# Mutating a minibinder against a copper-binding protein

The target was a copper-binding protein from Alphaproteobacteria.

Target sequence: MRKILYLFLTLLISSAAFADKNMKIGKKGKISDVTRTIQVKMYDNYYEPNSFSFKKGETVKFEVINAGELVHEFNIANAMLHLKHQPEMSKMVEHEILLPDSIDKEKMKNMGKTDHAMGHAHSNSVLLSPNEKGTIIWKFVNAVNIEIACNVPGHYQDGMIAAVNLN

Starting binder sequence: MIVEKIKKMSDDEIVDFVNDVVDFLDVDADTFRLSPTKNNGFSLQLYNKDGIVAIVWFLKNGKWAYYRKDKATIPFKKIIDKYELK

The predicted pose of the binder on its target:
């Protein structure tokens, strides 16, 4: 009786672990592990460079500047996570936190206290107003099907995506 | 610039303008609010009985952008080009 129940619970846990592997995008890297620094410019609605090639497991420092006239995001994820993130960005628009050419940082901070999505506190992305700069240090460990994209509403669908090749 | 045009519109002109925007966005809107933004532009908020259905921003540089709730976004450039022809 107990052995059968324990075995059943173990199989359920294994199924949950399989689902997590489909969402792997790497993790926040350490400054001491950085092997290269990449300068990225965001324009309306594209990246420069628009493609990247790194080694599997490499830690990269991205120095990002928004050189455009619109707010843009530099987000390291896979296509599924980008699409899942877009409703959160749309809520920021609805609450007037995210405007086309500015971010209301006071509203973002205040609403982020009661709704984490409204705070945009993601280690895999930066959300920048025009002329702002941001930095991401990212380790591409166990990362698959990665693309860098902007999930400001409309920008992903407009093709604001940069290819990432991991060798 | 569209921002300067909006500042000069009468109430009737604003209603006509908003109806044109509603038709272009293809949204089910009953009422609107047109408010200045902190960056010297305007925000047009569109509502029905269920709440907000779209937001349009008219930027100081003569561009504009929009958000439609639960609908795919039309490319920003197409919207700017179409309106500037009027």
């Amino acid at each position: 009786m107990r052995k059968i129940l324990y075995l059943f619970l173990t199989l359920l846990i294994s199924s949950a672990a399989f689902a997590d592997k489909n969402m792997k995008i790497g993790k926040k890297g350490k400054i001491s592990d950085v092997t290269r620094t990449i300068q990225v410019k965001m324009y309306d609605n594209y990246y420069e460079p628009n493609s990247f090639s790194f080694k599997k497991g490499e830690t990269v420092k991205f120095e990002v500047i928004n050189a455009g006239e619109l707010v843009h995001e530099f987000n390291i994820a896979n296509a599924m996570l980008h699409l899942k993130h877009q409703p959160e960005m749309s809520k920021m628009v609805e609450h007037e936190i995210l405007l086309p050419d500015s971010i209301d940082k006071e509203k973002m901070k205040n609403m982020g206290k009661t709704d984490h999505a409204m705070g945009h506190a993601h280690s895999n992305s930066v959300l920048l107003s025009p002329n702002e700069k941001g930095t991401i240090i990212w380790k591409f460990v166990n990362a698959v099907n990665i693309e860098i994209a902007c999930n400001v509403p409309g920008h992903y669908q407009d093709g604001m995506i940069a290819a990432v090749n991991l060798n | 610039m569209i921002v300067e045009k909006i500042k000069k519109m009468s109430d009737d002109e604003i209603v006509d303008f908003v109806n044109d925007v509603v038709d272009f966005l293809d949204v089910d809107a009953d009422t609107f609010r047109l408010s200045p933004t902190k960056n010297n532009g305007f925000s047009l908020q569109l509502y029905n009985k269920d709440g907000i259905v779209a937001i349009v921003w008219f930027l100081k540089n003569g561009k504009w952008a929009y958000y439609r709730k639960d609908k795919a976004t039309i490319p920003f450039k197409k919207i700017i080009d179409k309106y500037e022809l009027k």

All structures and effects of mutations described here were predicted by computation rather than measured.

## Candidate 1

Relative to the starting design, A72E, T73H and E84S were predicted to favor complex formation. The starting binder could not be placed reliably on the target, whereas this one settled with its loop residue His73 against target Pro153. Neither Glu72 nor Ser84 kept a contact. Packing between the histidine and proline rings may have helped, although the mutations were not tested separately. This candidate became the incumbent.

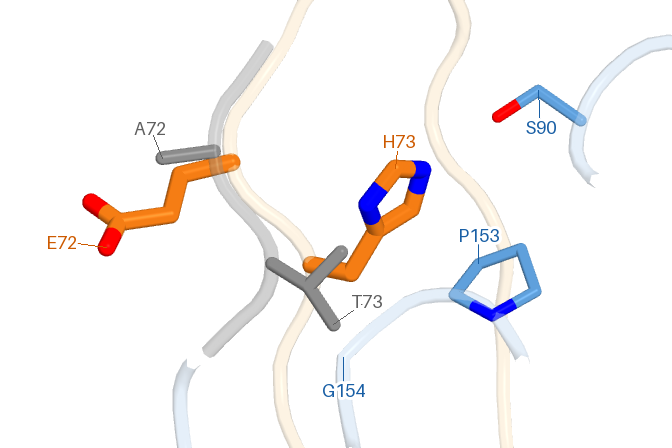
T73H and A72E, with old side chains in gray and new ones in orange, near target Ser90, Pro153 and Gly154 in blue. These views use one predicted model apiece and draw its polar contacts as dashes; only those that persist from model to model count as bonds in the text.

## Candidate 2

For K38R with Y67F, the computed binding verdict was unfavorable. Lys38 had grazed target Asp104, while Tyr67, on the binder's fourth strand, had rested on target Ser90, Val93 and Glu94 and hydrogen-bonded to that glutamate. The variant had no dependable binding position. Phenylalanine lacks the hydroxyl for that bond, a plausible cost, though Arg38 may also have contributed. The incumbent stayed.

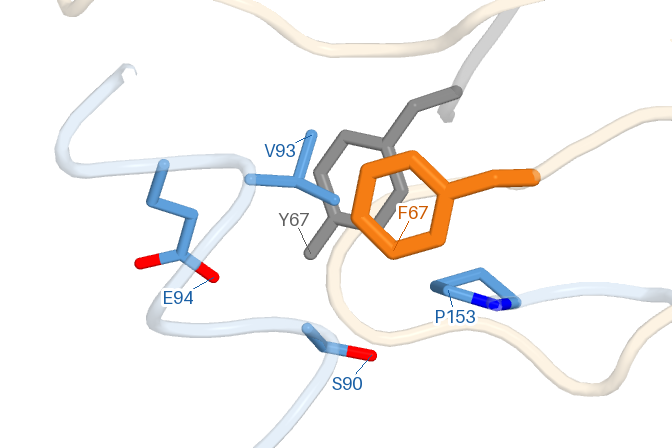
Y67F beside target Ser90, Val93, Glu94 and Pro153.

## Candidate 3

The variant carrying K38I and Q45R had stronger predicted binding than the incumbent. On the second strand, Gln45 had hydrogen-bonded to target Glu96. The longer, positively charged Arg45 formed a salt bridge there and also bonded to the backbone of target Glu94. Loop residue Ile38 packed against target Asp104, and neighboring Thr37 and Asn39 gained contacts with target Leu99 and Ser102, respectively. Charge pairing and closer loop packing may each have helped, and both mutations were kept.

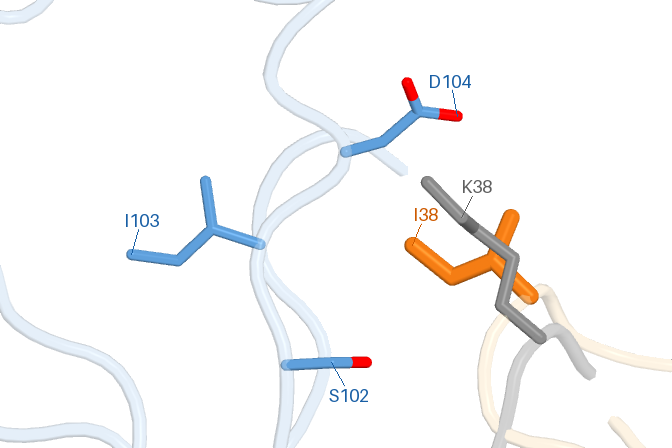
K38I beside target Ser102, Ile103 and Asp104.

## Candidate 4

With P36K, I38K and R45Q, the binder ranked far below the incumbent in predicted binding. First-strand position 36 made no lasting contact as either residue. Gln45 retained only a hydrogen bond to target Glu96, and packing on target Leu99, Ser102 and Pro153 by Thr37, Asn39 and Phe76 disappeared. Lys38 did form a salt bridge with target Asp104, but this apparently could not repay the losses. The mutations were discarded.

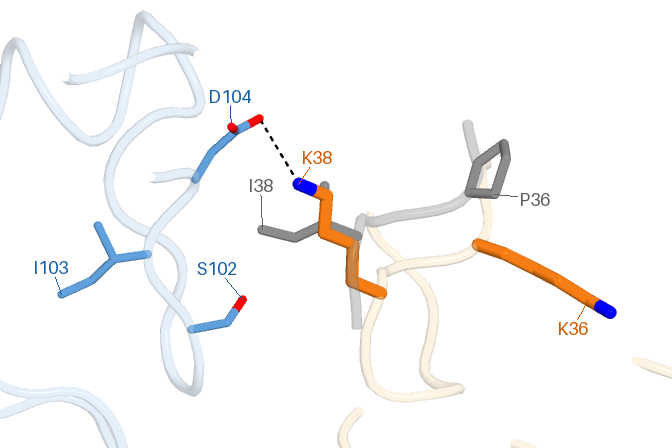
I38K and P36K with target Ser102, Ile103 and Asp104.

## Candidate 5

Compared with the incumbent, S43D and K69S seemed to disfavor complex formation in the model. Loop residue Lys69 had formed a salt bridge with target Glu94, which the short, neutral serine hardly reached. Asp43 lost the faint contact of Ser43 with target Glu96, perhaps through repulsion. Arg33 gained a salt bridge to that glutamate and Arg45 a bond to the backbone of target Val93, yet the incumbent was retained.

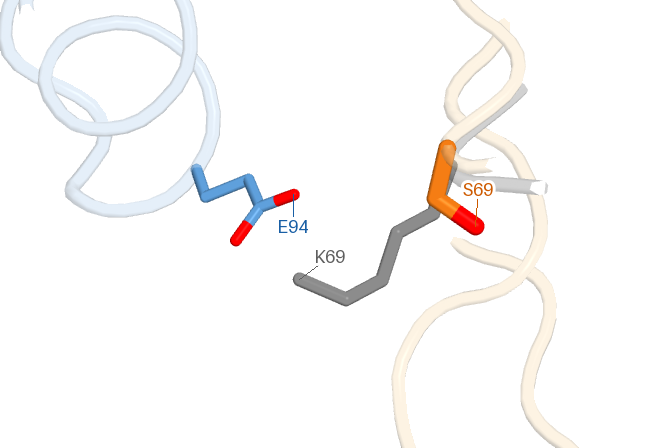
K69S beside target Glu94.

## Candidate 6

For N39T, R45H and Y67K, the predicted effect on binding was strongly unfavorable. Asn39 had hydrogen-bonded to target Asp101, Arg45 had paired with target Glu96, and Tyr67 had covered target Ser90, Val93, Glu94 and Pro153. With all three replaced, no reliable complex emerged, so the damage could not be apportioned. None was kept.

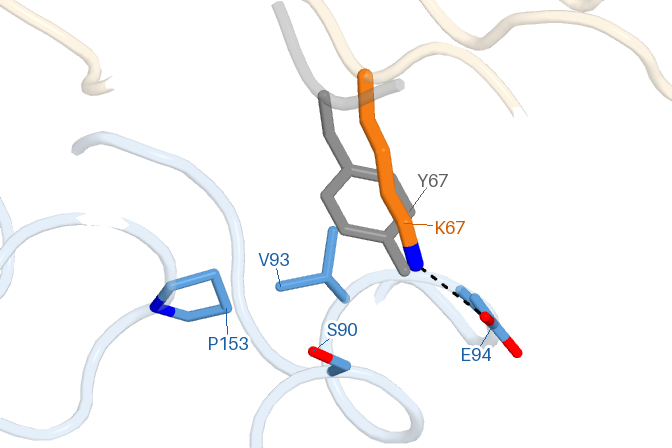
Y67K with target Ser90, Val93, Glu94 and Pro153.

## Candidate 7

Binding of the S43M, I55V and K63E variant was computed to be much weaker than the incumbent's. Ser43 had brushed target Glu96, Ile55 had packed against target Val93, and Lys63 had formed a salt bridge with target Glu69. The variant could not be docked with confidence. Reversing the charge opposite a glutamate was one likely cost, and shortening a hydrophobic side chain another. The incumbent stood.

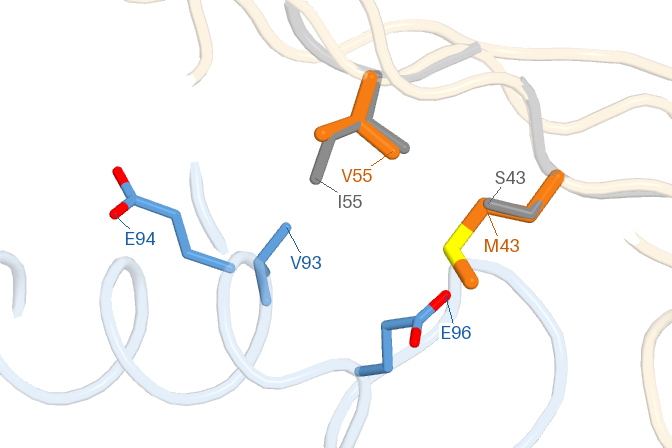
S43M and I55V, laid onto the earlier design's pose, with target Val93, Glu94 and Glu96.

## Candidate 8

With R45Y, L59N and H73Y, the design was expected to rank below the incumbent as a binder. In a shifted pose, Tyr45 bonded to the backbone of target Val93 and Glu94 and lay against target Glu94 and Glu96, but could not replace the arginine's salt bridge. Position 59 still only skimmed target Asp101, and Tyr73 lost the histidine's marginal contact with target Gln157. The missing charge may have mattered, and the set was dropped.

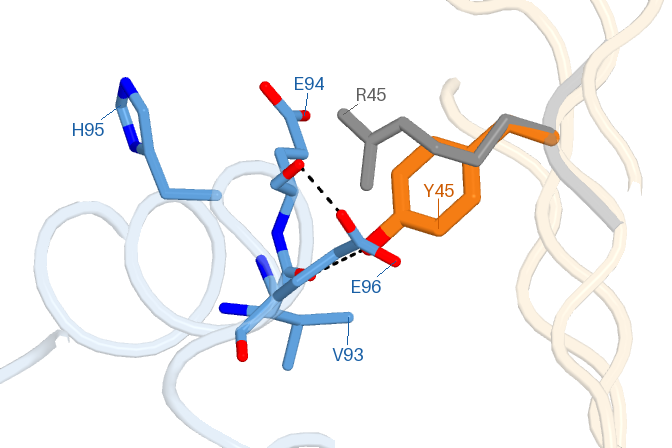
R45Y, with the old binder laid onto the new pose, near target Val93, Glu94, His95 and Glu96.

## Candidate 9

Relative to the incumbent, P75Y and F76I were predicted to favor complex formation greatly. On the fifth strand, Pro75 had contacted target Gly154 and Asp158, while Phe76 had packed against target Val93, Pro100, Val152 and Pro153, with a backbone hydrogen bond to the last. Tyr75 now had no stable partner, and Ile76 lay against target Leu70.

Meanwhile His73 came to rest on target Gly154, and Glu72 hydrogen-bonded to target Ser90 despite approaching the like charge of target Glu94. The lost contacts alone would not explain a gain, so this segment probably found a better overall seat. Both mutations were carried forward.

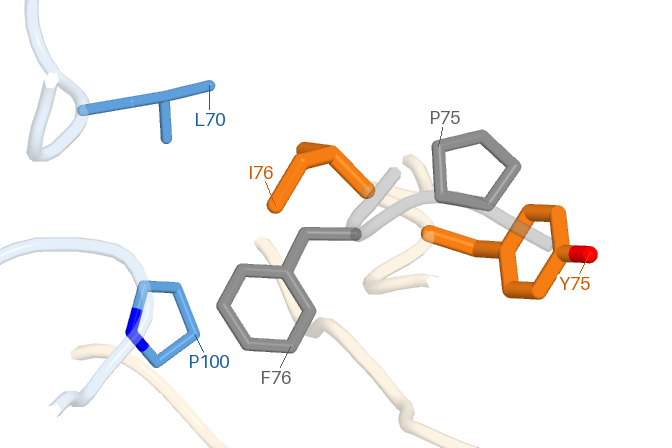
F76I and P75Y, with the old binder laid onto the new pose, near target Leu70 and Pro100.

## Candidate 10

For W57Y and E72L, the modelled binding verdict was highly unfavorable. Third-strand Trp57 had spanned target Val93, Leu99 and Pro100, but the smaller tyrosine missed the valine. Leu72 lost the hydrogen bond to target Ser90 and made only glancing contacts, while His73 left target Gln157. Removing the like charge near target Glu94 evidently did not compensate, and neither mutation was adopted.

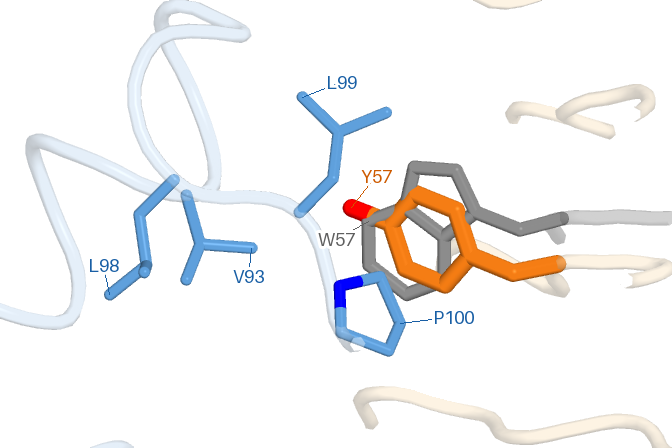
W57Y with target Val93, Leu98, Leu99 and Pro100.

## Candidate 11

The I38M and K69F variant was predicted to bind far more weakly than the incumbent. Met38 packed against target Asp104 as isoleucine had. Phe69 still touched target Glu94 but offered no salt bridge. Tyr67 also left that glutamate and bonded to target Ser90, while Glu72 lost its own bond to the serine. This suggested that the polar network had been disrupted, and the incumbent remained.

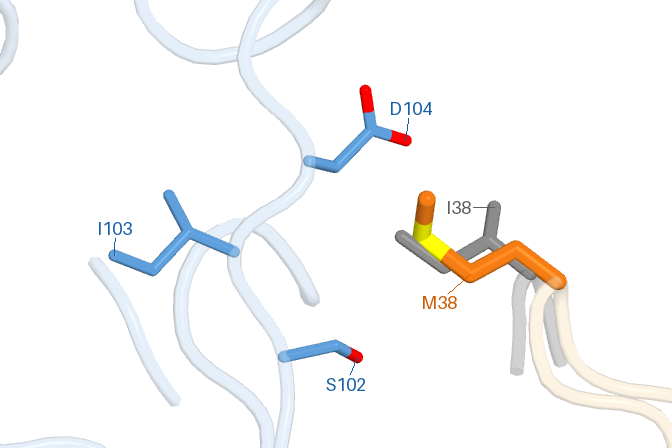
I38M beside target Ser102, Ile103 and Asp104.

## Candidate 12

With Y75T and I76V, the binder ranked above the incumbent in computed binding. Position 75 still had no persistent contact, and Val76 preserved the packing against target Leu70. The differences lay nearby: His73 exchanged packing on target Gln157 for a hydrogen bond to target Asp158, and Glu72 no longer sat close to target Glu94. The smaller side chains may have let the preceding loop settle more favorably. This became the incumbent.

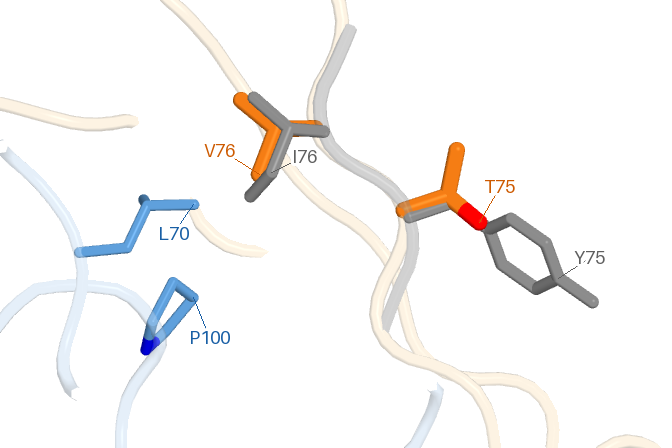
I76V and Y75T with target Leu70 and Pro100.

## Candidate 13

Against the incumbent, N39K and I55F were predicted to disfavor complex formation. Lys39 kept contact with target Ser102 but lost the hydrogen bond to target Asp101. On the third strand, Phe55 lay against acidic target Glu94 and Glu96 instead of Val93, presumably a poorer match for a nonpolar group. The binder shifted, losing Thr37 packing on target Leu99, Ile38 packing on target Asp104, and the Arg45 bond to the target backbone. Both mutations were set aside.

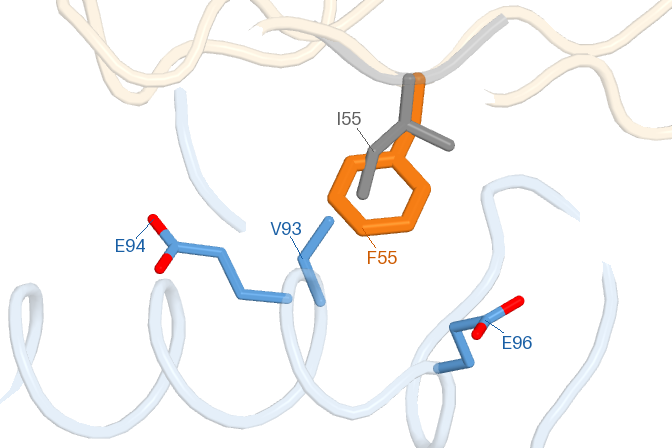
I55F with target Val93, Glu94 and Glu96.

## Candidate 14

For Y67R with K69E, the binding prediction was sharply unfavorable. Arg67 formed a salt bridge with target Glu94 and bonded to the backbone of target Ser90, but the tyrosine's packing was gone. The binder's new Glu69 lost touch with target Glu94, as might be expected of like charges, and Ile55 came off target Val93. Relocating the salt bridge seemed no substitute for the ring and lysine together. The incumbent was unchanged.

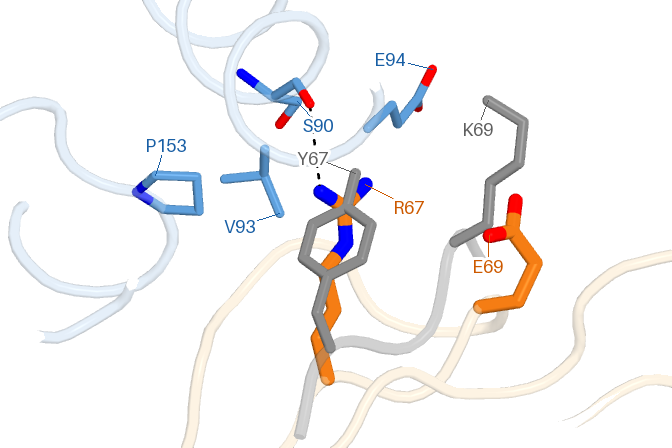
Y67R and K69E with target Ser90, Val93, Glu94 and Pro153.

## Candidate 15

The variant with N39E and I74T showed much weaker modelled binding than the incumbent. Loop residue Ile74 had packed against target Pro100 and Pro153, making the backbone hydrogen bond to the latter that Phe76 once supplied. The smaller, more polar threonine scarcely met that proline. Glu39 lost the bond to target Asp101, a fellow acid. Either loss could have outweighed the new contacts made by Ser43 and Leu59, and neither mutation was kept.

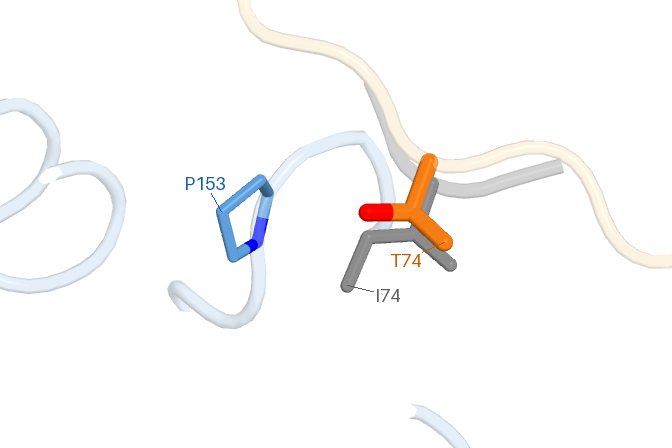
I74T, with the old binder laid onto the new pose, beside target Pro153.

## Candidate 16

With K69W and H73S, the design was predicted to rank far below the incumbent as a binder. Trp69 lay against target Glu94 without pairing charges, and Ser73 lost the bond to target Asp158, only brushing target Pro153 and Gly154. The pose moved, Tyr67 switched its hydrogen bond from target Glu94 to Ser90, and Ile55 left target Val93. The tyrosine had switched likewise in candidate 11, suggesting that Lys69 helped position it. The incumbent held.

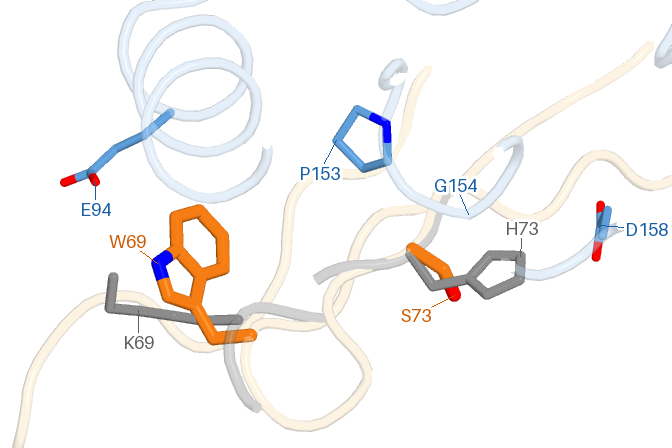
H73S and K69W with target Glu94, Pro153, Gly154 and Asp158.

## Candidate 17

Relative to the incumbent, A65S and H73I were computed to disfavor complex formation strongly. On the fourth strand, Ser65 contacted target Pro100 as alanine had, but brought a hydroxyl to a nonpolar surface. Ile73 gave up target Gly154 and Asp158 to pack against target Val93 and Pro153, with a backbone bond to the proline. Glu72 lost target Ser90, and Lys69 no longer packed against target Glu94. The new packing apparently came at the expense of the loop's other contacts, and the mutations were rejected.

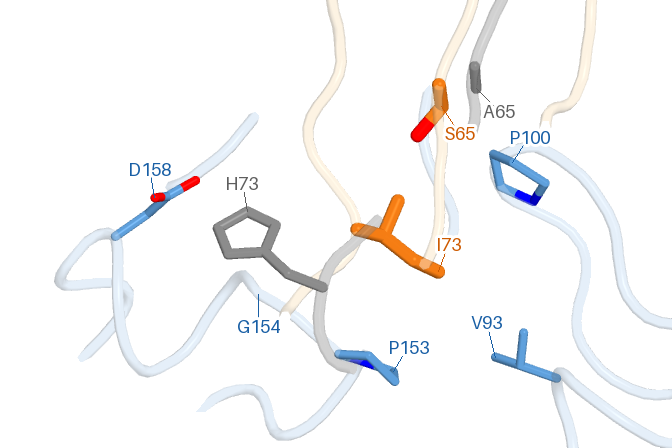
H73I and A65S with target Val93, Pro100, Pro153, Gly154 and Asp158.

## The final design and what the target favors

Candidate 12 was the best overall, with a confidently modelled interface and far better predicted binding than the start. It carried K38I, Q45R, A72E, T73H, P75T, F76V and E84S.

Final sequence: MIVEKIKKMSDDEIVDFVNDVVDFLDVDADTFRLSPTINNGFSLRLYNKDGIVAIVWFLKNGKWAYYRKDKEHITVKKIIDKYSLK

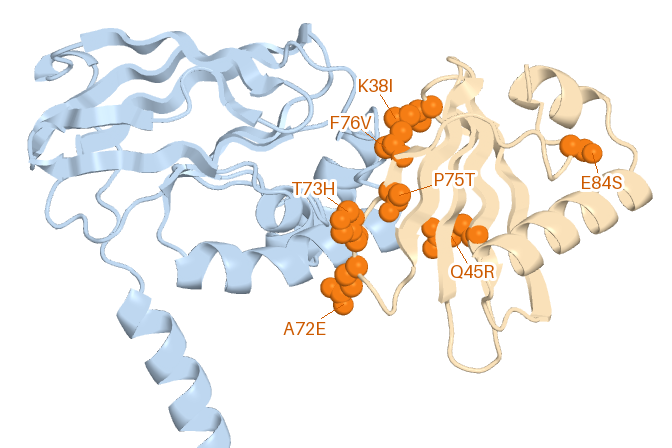
The final complex, with the target in pale blue, the binder in pale orange and side chains that differ from the start as orange spheres.

The predictions favored nonpolar cover for the target's Val93, Leu99, Pro100 and Pro153, supplied by binder Ile55, the broad ring of Trp57, the small Ala65, and Ile74 with its backbone hydrogen bond. Tyr67 combined such packing with a hydroxyl for target Glu94. At the edges, branched aliphatic residues were preferred, with Val76 on target Leu70 and Ile38 on target Ser102 and Asp104.

Around this patch, the predictions favored a partner for the target's acids. Positive Arg45, Lys63 and Lys69 paired with target Glu96, Glu69 and Glu94, respectively, while Asn39 and His73 hydrogen-bonded to target Asp101 and Asp158. Binder Glu72 added a bond to target Ser90.

Because mutations came in groups, these individual preferences remained inferences. Taken together, the predictions argued against removing or reversing those positive charges, replacing Asn39, Tyr67 or His73, resizing Ile55, and putting more polar residues at positions 57, 65 or 74.